Target, a ribbon-helix-helix domain-containing protein (possibly one domain of it): MCKLFIKADPALWESHTRSLRIDGMVTSVRLENFFWTTLDEIARRDSMNSVQLIAKLYNESIDAGHDLGNFTSFLRVCCGRYLALQLSGDIPARADIPIAALDADSILDAEKVNYH

Starting binder, a nanobody (VHH): DVQLVESGGGLVQPGGSLRLSCAASGRTLSTAVTGWFRQAPGKAREFVVAILPGNISVDAVSLEGRFTISRDNAKNTVYLQINSLRPEDTAVYYCASSRGDPPFNVEDASEYDYWGQGTLVTVSS

This is the structural model for those sequences.
């Protein structure tokens, strides 16, 4: 039994649901607190809150033709990718550098190389 | 000088509806986060609903969708539509707005800088 995982604070995986209305569309987002905290961190880098970030990603997913039935899973993956890209150094760990200031094409290209 | 003025409160029967208004001066609501909070006698102030720029809103889950927020940018006014009123909805309803930065937690009253004086809603049997 690994203490690192078993002795972590249970609050990390408590779920909270937010009911959102985005351009007339109603959706509920239920995520564990760990992911709410991660979304807040991502959003803060670009001077927004997590609700604004979720709405932006929701609308961009519609524009890209994504299946919104997996939207909560998409949000969790965004959180995981954010942390992994910080670890690899492709996203600076410094929170004062906005996500919008990054060269997305270069990061996406580097990510393809690293995941094979 | 920022002022928020609530109106539309009053006495209603259970099952009825009300529309509250929050008119703003000295601040453009279309670029701000505006929230509705309520405080029943002897209770802590609680979050009801907030509207963000871009027609995004957040409802208090416990209120079961009975409270809907909207904004009229031309009138610089935010509305709260309350449906299926219950006696436990009796409270003073407050409009609040963020100063210039979006609050981290739109449900947290401490994140809001400007407050109206409130409007009383009474639901009687």
């Amino acid at each position: 039994m690994c203490k690192l995982f078993i002795k972590a604070d249970p609050a990390l995986w408590e779920s909270h649901t937010r009911s959102l209305r985005i351009d007339g569309m109603v959706t509920s987002v239920r995520l564990e607190n760990f992911f709410w905290t991660t979304l807040d961190e991502i959003a803060r880098r670009d001077s927004m809150n997590s609700v604004q970030l979720i709405a932006k990603l929701y609308n961009e997913s519609i524009d890209a033709g994504h299946d919104l039935g997996n939207f909560t899973s998409f949000l969790r993956v965004c959180c995981g990718r954010y942390l992994a890209l910080q670890l690899s150094g492709d996203i600076p760990a410094r929170a004062d550098i906005p996500i919008a200031a990054l060269d997305a094409d270069s990061i996406l290209d580097a990510e393809k190389v690293n995941y094979h | 000088d920022v002022q928020l003025v609530e109106s539309g409160g009053g006495l209603v029967q259970p099952g009825g509806s009300l529309r509250l208004s929050c008119a703003a001066s000295g601040r453009t609501l279309s670029t701000a986060v505006t929230g509705w909070f309520r405080q029943a006698p002897g209770k802590a102030r609680e979050f009801v609903v907030a509207i963000l720029p871009g027609n995004i809103s957040v409802d208090a889950v416990s209120l079961e969708g009975r409270f809907t927020i909207s904004r009229d940018n031309a009138k610089n006014t935010v509305y709260l539509q309350i449906n299926s009123l219950r006696p436990e909805d009796t409270a003073v309803y407050y409009c609040a707005s963020s100063r210039g930065d979006p609050p981290f937690n739109v449900e947290d009253a401490s994140e809001y800088d400007y407050w109206g004086q409130g409007t009383l809603v009474t639901v009687s049997s």

The site comprised a strand of the target around S19 and R21, a helical surface bearing V51, Q52 and A55, and the loop around M48. The binder's CDR2 ran along the strand, pairing backbone to backbone, while CDR3 rested against the loop. All structures and binding outcomes here were predicted by a model, and none was measured experimentally.

Numbering is sequential along each chain and follows no antibody scheme. Mutated residues are always the binder's, and the residues they contact are the target's. Each mutant was built on the current lead and compared with it.

The first mutant was G54E/D59E, in CDR2. G54 had only grazed target D23, while D59 made a backbone hydrogen bond to S19 and a salt bridge to R21. Computed binding went up, and this became the current lead. E54 lay against Q52 and hydrogen-bonded to it, and E59 kept the backbone bond but lost the salt bridge. The new polar contact may have outweighed that loss, though neither mutation was tested alone.

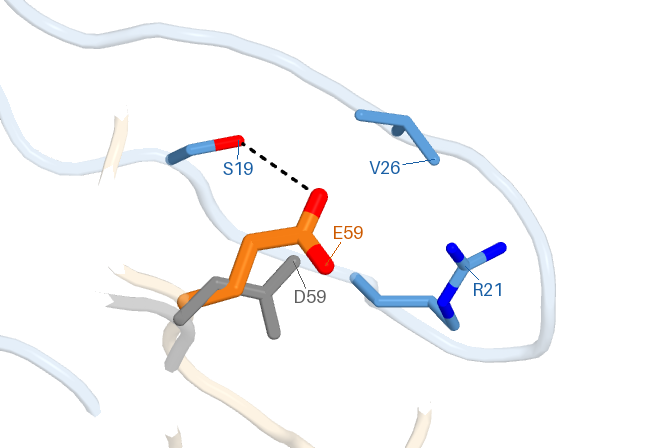
D59E near target S19 and R21, with the old side chain gray, the new one orange and target residues blue. Only one of the repeated predictions is pictured each time, with dashes for its possible hydrogen bonds; the description keeps to bonds found in a majority of the models.

L52Y/P102A changed a CDR2 leucine that sat against target V51 and Q52 and a CDR3 proline that brushed N49 and Q52. Predicted binding was reduced. The model could not place the mutant reliably; tyrosine may have been too bulky, or alanine may have loosened CDR3.

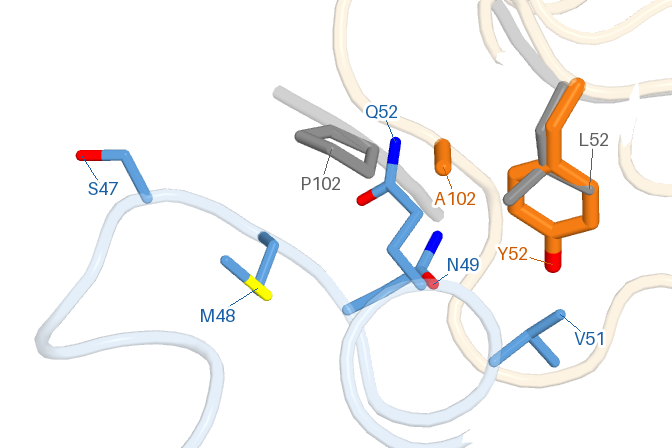
L52Y and P102A near target N49, V51 and Q52.

In P53L/S57Y/E59Q, the proline had no stable contact, while S57 and E59 paired with the backbone of target R21 and S19. Computed binding fell sharply, with no dependable pose. Backbone bonds need no particular side chain, so the mutations may have acted by distorting CDR2.

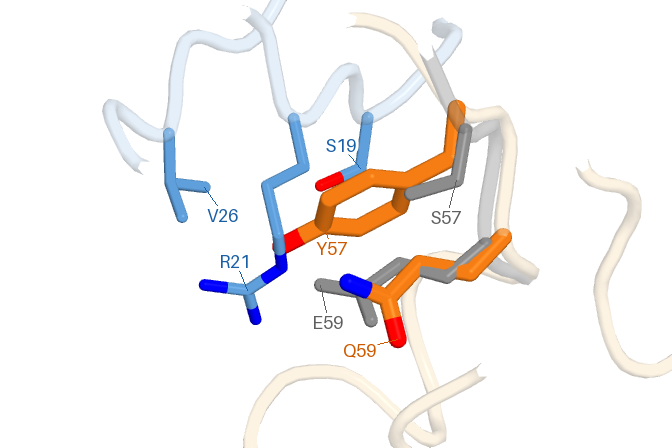
S57Y and E59Q overlaid on the lead's pose, near target S19 and R21.

S57F/F104L/V106S combined the strand-pairing serine with two CDR3 residues: F104, which leaned on target R44, and V106, which skimmed N49. The mutant was expected to reduce affinity greatly. Its placement was uncertain, and either a ring at 57 or a weaker CDR3 contact could have been responsible.

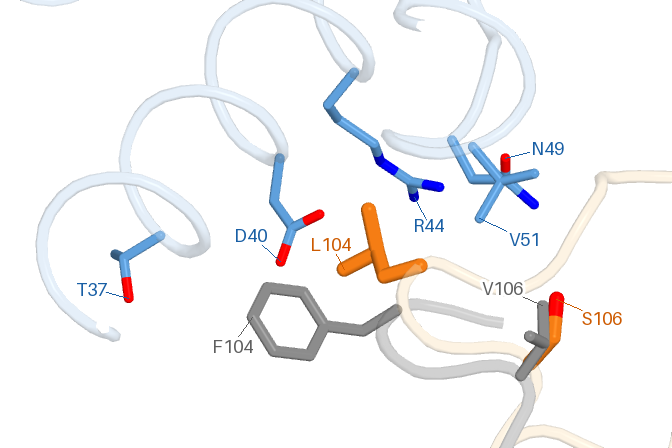
F104L and V106S near target R44 and N49.

Next came I56D/S57I, where I56 had rested on target A55 and S57 had bonded to the R21 backbone. Predicted binding dropped steeply and no clear pose emerged. Aspartate would be a poor partner for the nonpolar A55, although S57I may have mattered as much.

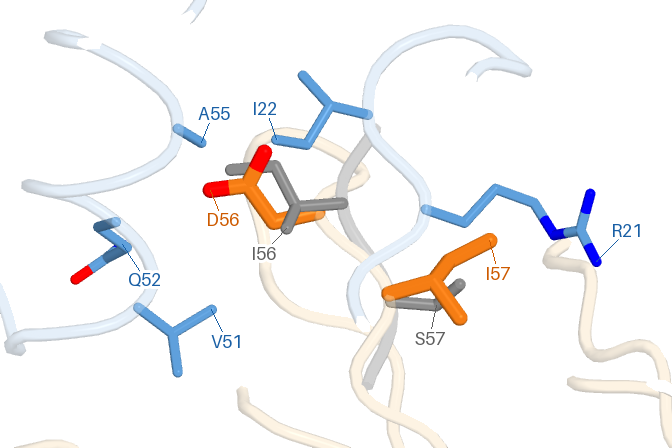
I56D and S57I overlaid on the lead's pose, near target R21 and A55.

N55E/P102D put acids in place of N55, which shared a backbone hydrogen bond with target D23, and P102, which lightly touched N49 and Q52. Computed binding went down. The pose was unresolved, but repulsion between E55 and D23 was one plausible cause.

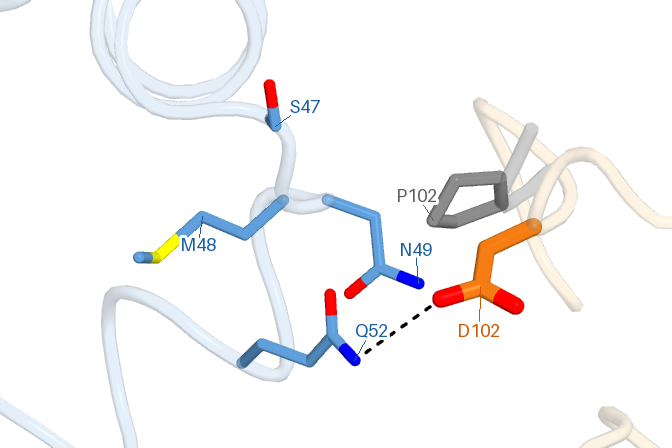
P102D near target N49 and Q52.

V58I/E59S altered a valine nestled against target L20 and V51 and the glutamate paired with S19. This was expected to reduce affinity. S59 kept the backbone bond, but I58 contacted R18 instead of its predecessor's partners, and E54 no longer lay against Q52. CDR2 may have shifted to fit the larger side chain.

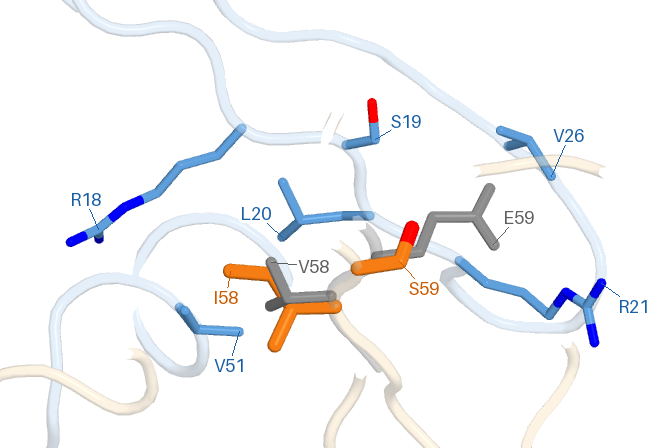
V58I and E59S near target R18, S19, L20 and V51.

P53Y/S57R/P103L replaced P53, which had no lasting contact, S57, paired with target R21, and P103, at the edge of N49. Predicted binding was much reduced, and the model settled on no pose. Losing two prolines may have reshaped the loops, and R57 would have brought a like charge near R21.

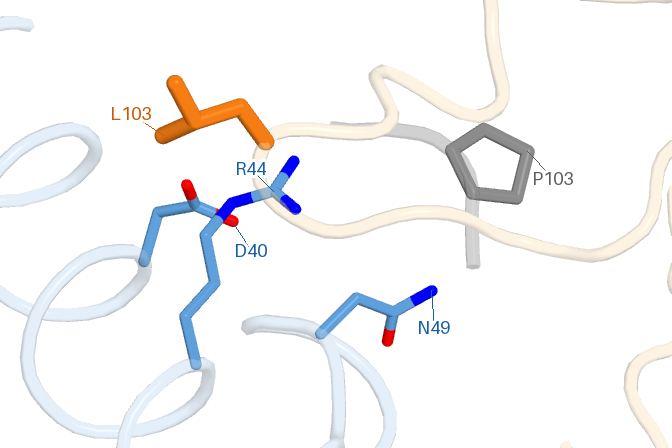
P103L overlaid on the lead's pose, near target R44 and N49.

V33I/P103G changed a CDR1 valine with no consistent contact and the same proline beside target N49. Predicted binding improved, and both mutations were carried forward. G103 formed a backbone hydrogen bond with M48, while I33 just reached N49. P102 now rested on R44 and S47, and N55 gained another hydrogen bond to D23; the contacts of V58 with L20 and F104 with R44 were lost. Glycine is flexible and has the backbone NH that proline lacks, which probably helped CDR3 settle against the loop, though V33I may have contributed.

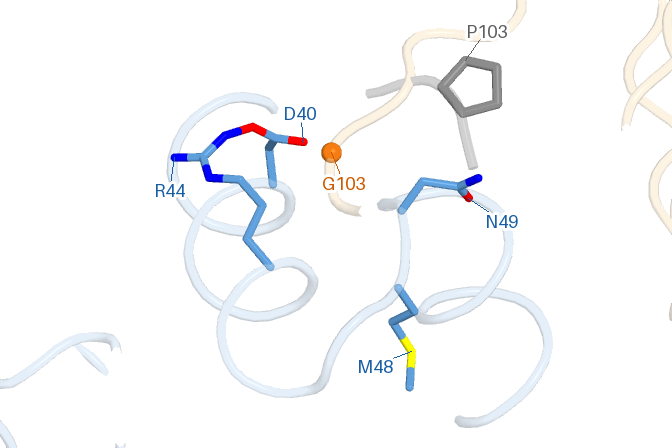
P103G near target M48 and N49, with the old binder overlaid on the new pose.

In L52W/E54Q, the leucine had contacted target V51 and Q52, and the glutamate by then only grazed Q52. Computed binding went down a long way, leaving no trustworthy pose. Like tyrosine, tryptophan may have been too broad for position 52.

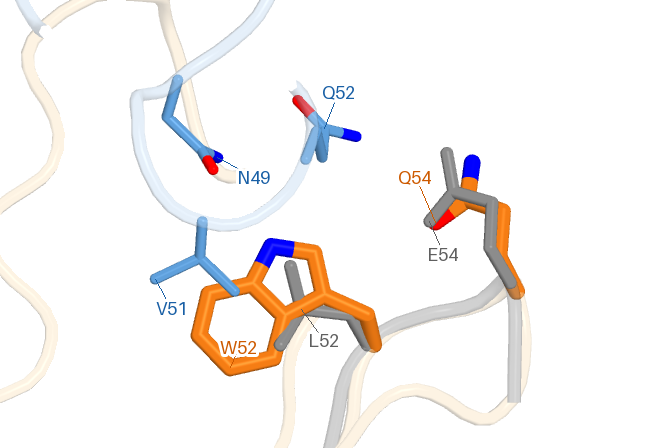
L52W and E54Q near target V51 and Q52.

E54Y/S57G/N105G changed the light contact with target Q52, the serine paired with R21 and a CDR3 asparagine hydrogen-bonded to R18. A large loss of affinity was predicted. The binder could not be placed with confidence; two new glycines may have made its loops too floppy.

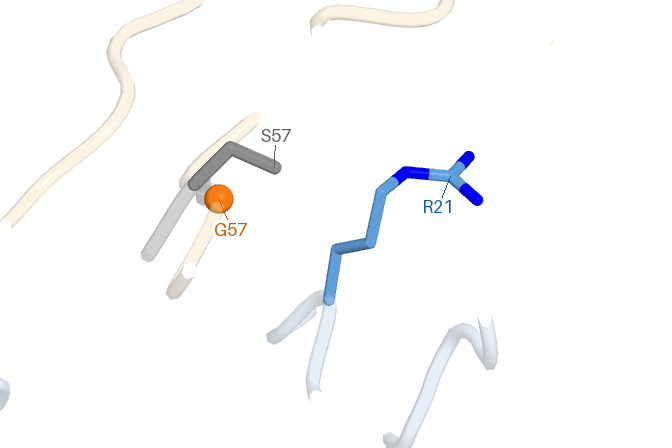
S57G beside target R21.

L52D/N55Y replaced the leucine on target V51 and Q52 and the asparagine hydrogen-bonded to D23. Predicted binding was far weaker, without a well-defined pose. A charge against V51 would likely be costly, and tyrosine may have disturbed the fit beside D23.

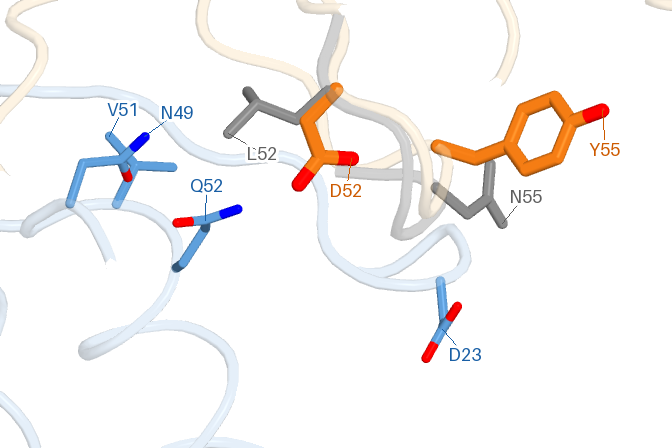
L52D and N55Y overlaid on the lead's pose, near target D23, V51 and Q52.

L52M/I56W/F104D changed L52, on target V51 and Q52, I56, on A55, and F104, now only brushing N49. Computed binding went up, making this the current lead. M52 kept both of leucine's contacts and D104 stayed peripheral. W56 spread across I22, Q52 and A55 and hydrogen-bonded to D23, while N55 lost its bonds to D23 and V58 gained a contact with R18. Tryptophan's broad ring and NH donor were the likeliest source of the gain, although the three mutations came together.

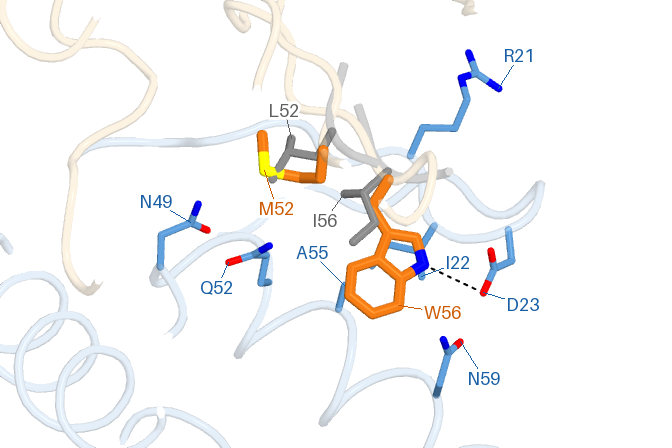
I56W and L52M near target I22, D23, Q52 and A55.

E54D/S57D shortened the glutamate, which was again hydrogen-bonded to target Q52 and lying against it, and replaced the serine paired with R21. The pair was expected to reduce affinity severely. No reliable pose was found. D54 may have fallen short of Q52, or D57 may have upset the strand pairing.

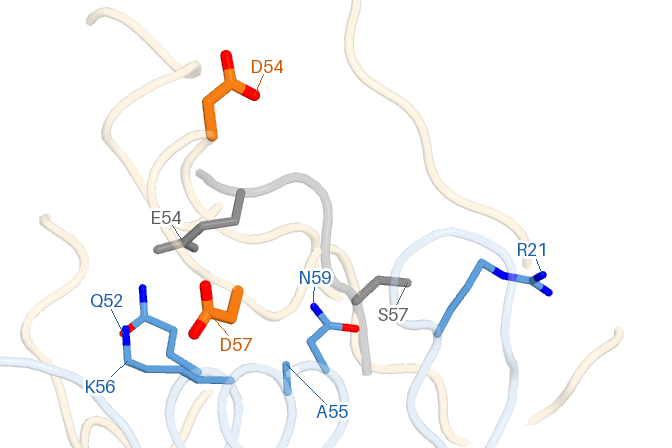
S57D and E54D overlaid on the lead's pose, near target R21 and Q52.

P53L/W56I changed a proline that skimmed target Q52 and the tryptophan contacting I22, D23, Q52 and A55. Computed binding fell heavily. I56 reached only A55, and L53 made no stable contact. V58 lost R18, P102 lost R44 and G103 lost its bond to M48. This supported an anchoring role for W56, but P53L had also appeared in an earlier mutant with much lower predicted binding.

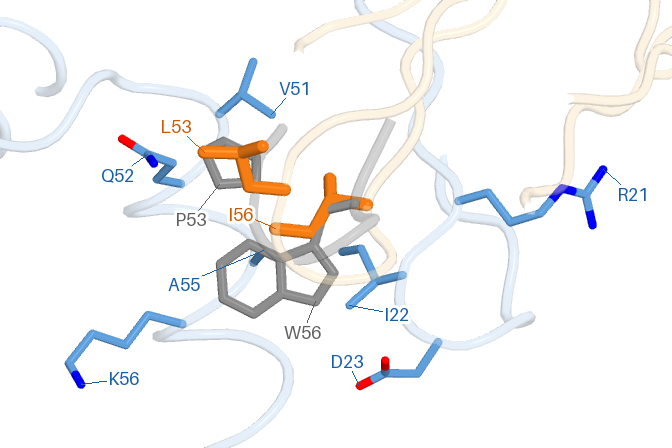
W56I and P53L near target I22, D23, Q52 and A55.

In S57G/V58E/P102L, S57 had paired with target R21, V58 had contacted R18 and V51, and P102 had rested on R44 and S47. Predicted binding was greatly reduced and the pose was uncertain. A charge beside V51 or looser backbones in both loops could have explained it.

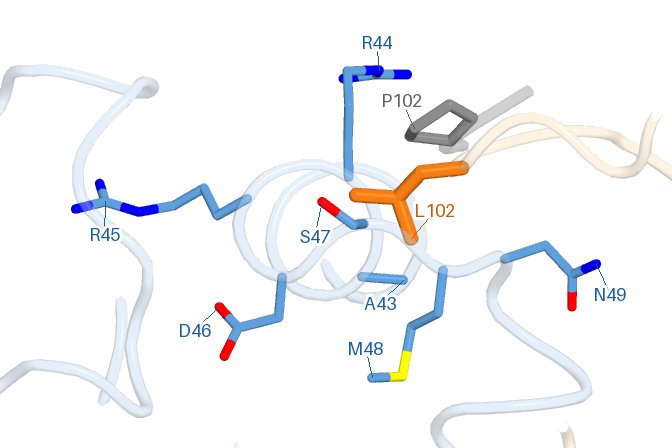
P102L overlaid on the lead's pose, near target R44 and S47.

E54L/E59D/G103D altered three hydrogen-bonding residues, whose partners were target Q52, S19 and M48, respectively. Computed binding dropped markedly, with no convincing pose. Leucine's side chain cannot hydrogen-bond to Q52, and aspartate may not have allowed the backbone shape of G103. D59 was a less likely cause, having paired with S19 in the starting binder.

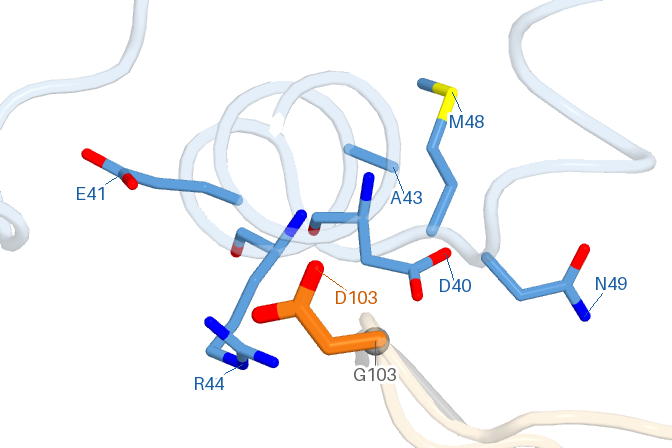
G103D overlaid on the lead's pose, near target R44 and M48.

I33A/N105R replaced the isoleucine at the fringe of target N49 and the asparagine bonded to R18. Affinity was predicted to fall substantially, and the model found no firm placement. R105 may have repelled R18, or A33 may have given the loops less support.

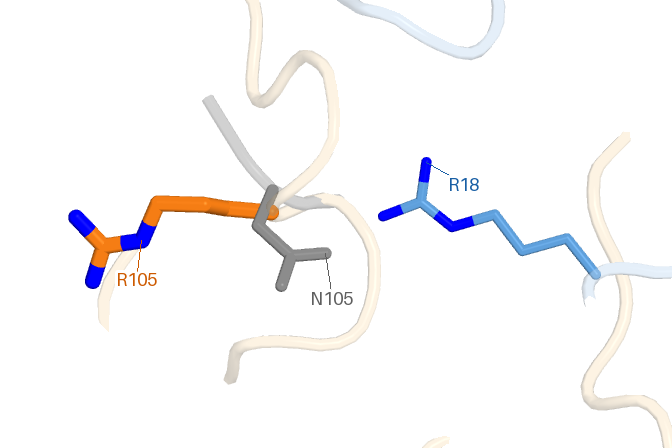
N105R overlaid on the lead's pose, beside target R18.

The best design overall was V33I/L52M/G54E/I56W/D59E/P103G/F104D. Its predicted binding was far better than that of the starting binder, and its modelled interface was moderately confident.

Best design: DVQLVESGGGLVQPGGSLRLSCAASGRTLSTAITGWFRQAPGKAREFVVAIMPENWSVEAVSLEGRFTISRDNAKNTVYLQINSLRPEDTAVYYCASSRGDPGDNVEDASEYDYWGQGTLVTVSS

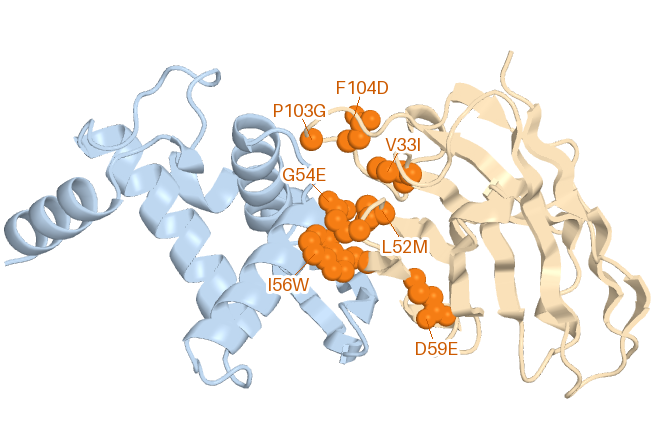
The whole complex, with the target pale blue, the binder pale orange and side chains that differ from the start as orange spheres.

Since every mutant combined mutations, the preferences at single positions remained inferences. The predictions favored a CDR2 paired with the target strand through the backbones of binder S57 and E59, with a small nonpolar V58 against target R18 and V51. They favored tryptophan at binder 56 to cover target I22, Q52 and A55 and bond to D23, a flexible aliphatic residue (methionine or leucine) at 52 against V51 and Q52, and glutamate at 54 to reach Q52. In CDR3, they favored P102 against target R44 and S47, glycine at 103 for the backbone bond to M48, and polar or acidic partners for R18. Binder N105 and the unmutated E107 filled that role, with E107 forming a salt bridge to R18 and a hydrogen bond to H16. Framework V61 added a contact with target T17.

The predictions argued above all against replacing binder S57, since every mutant that did so fared far worse, whatever the new residue's size or charge. They also disfavored mutants that replaced P53, P102 or N105, put an aromatic ring at 52, or placed an acid at 52, 56 or 58, where the binder met nonpolar parts of the target.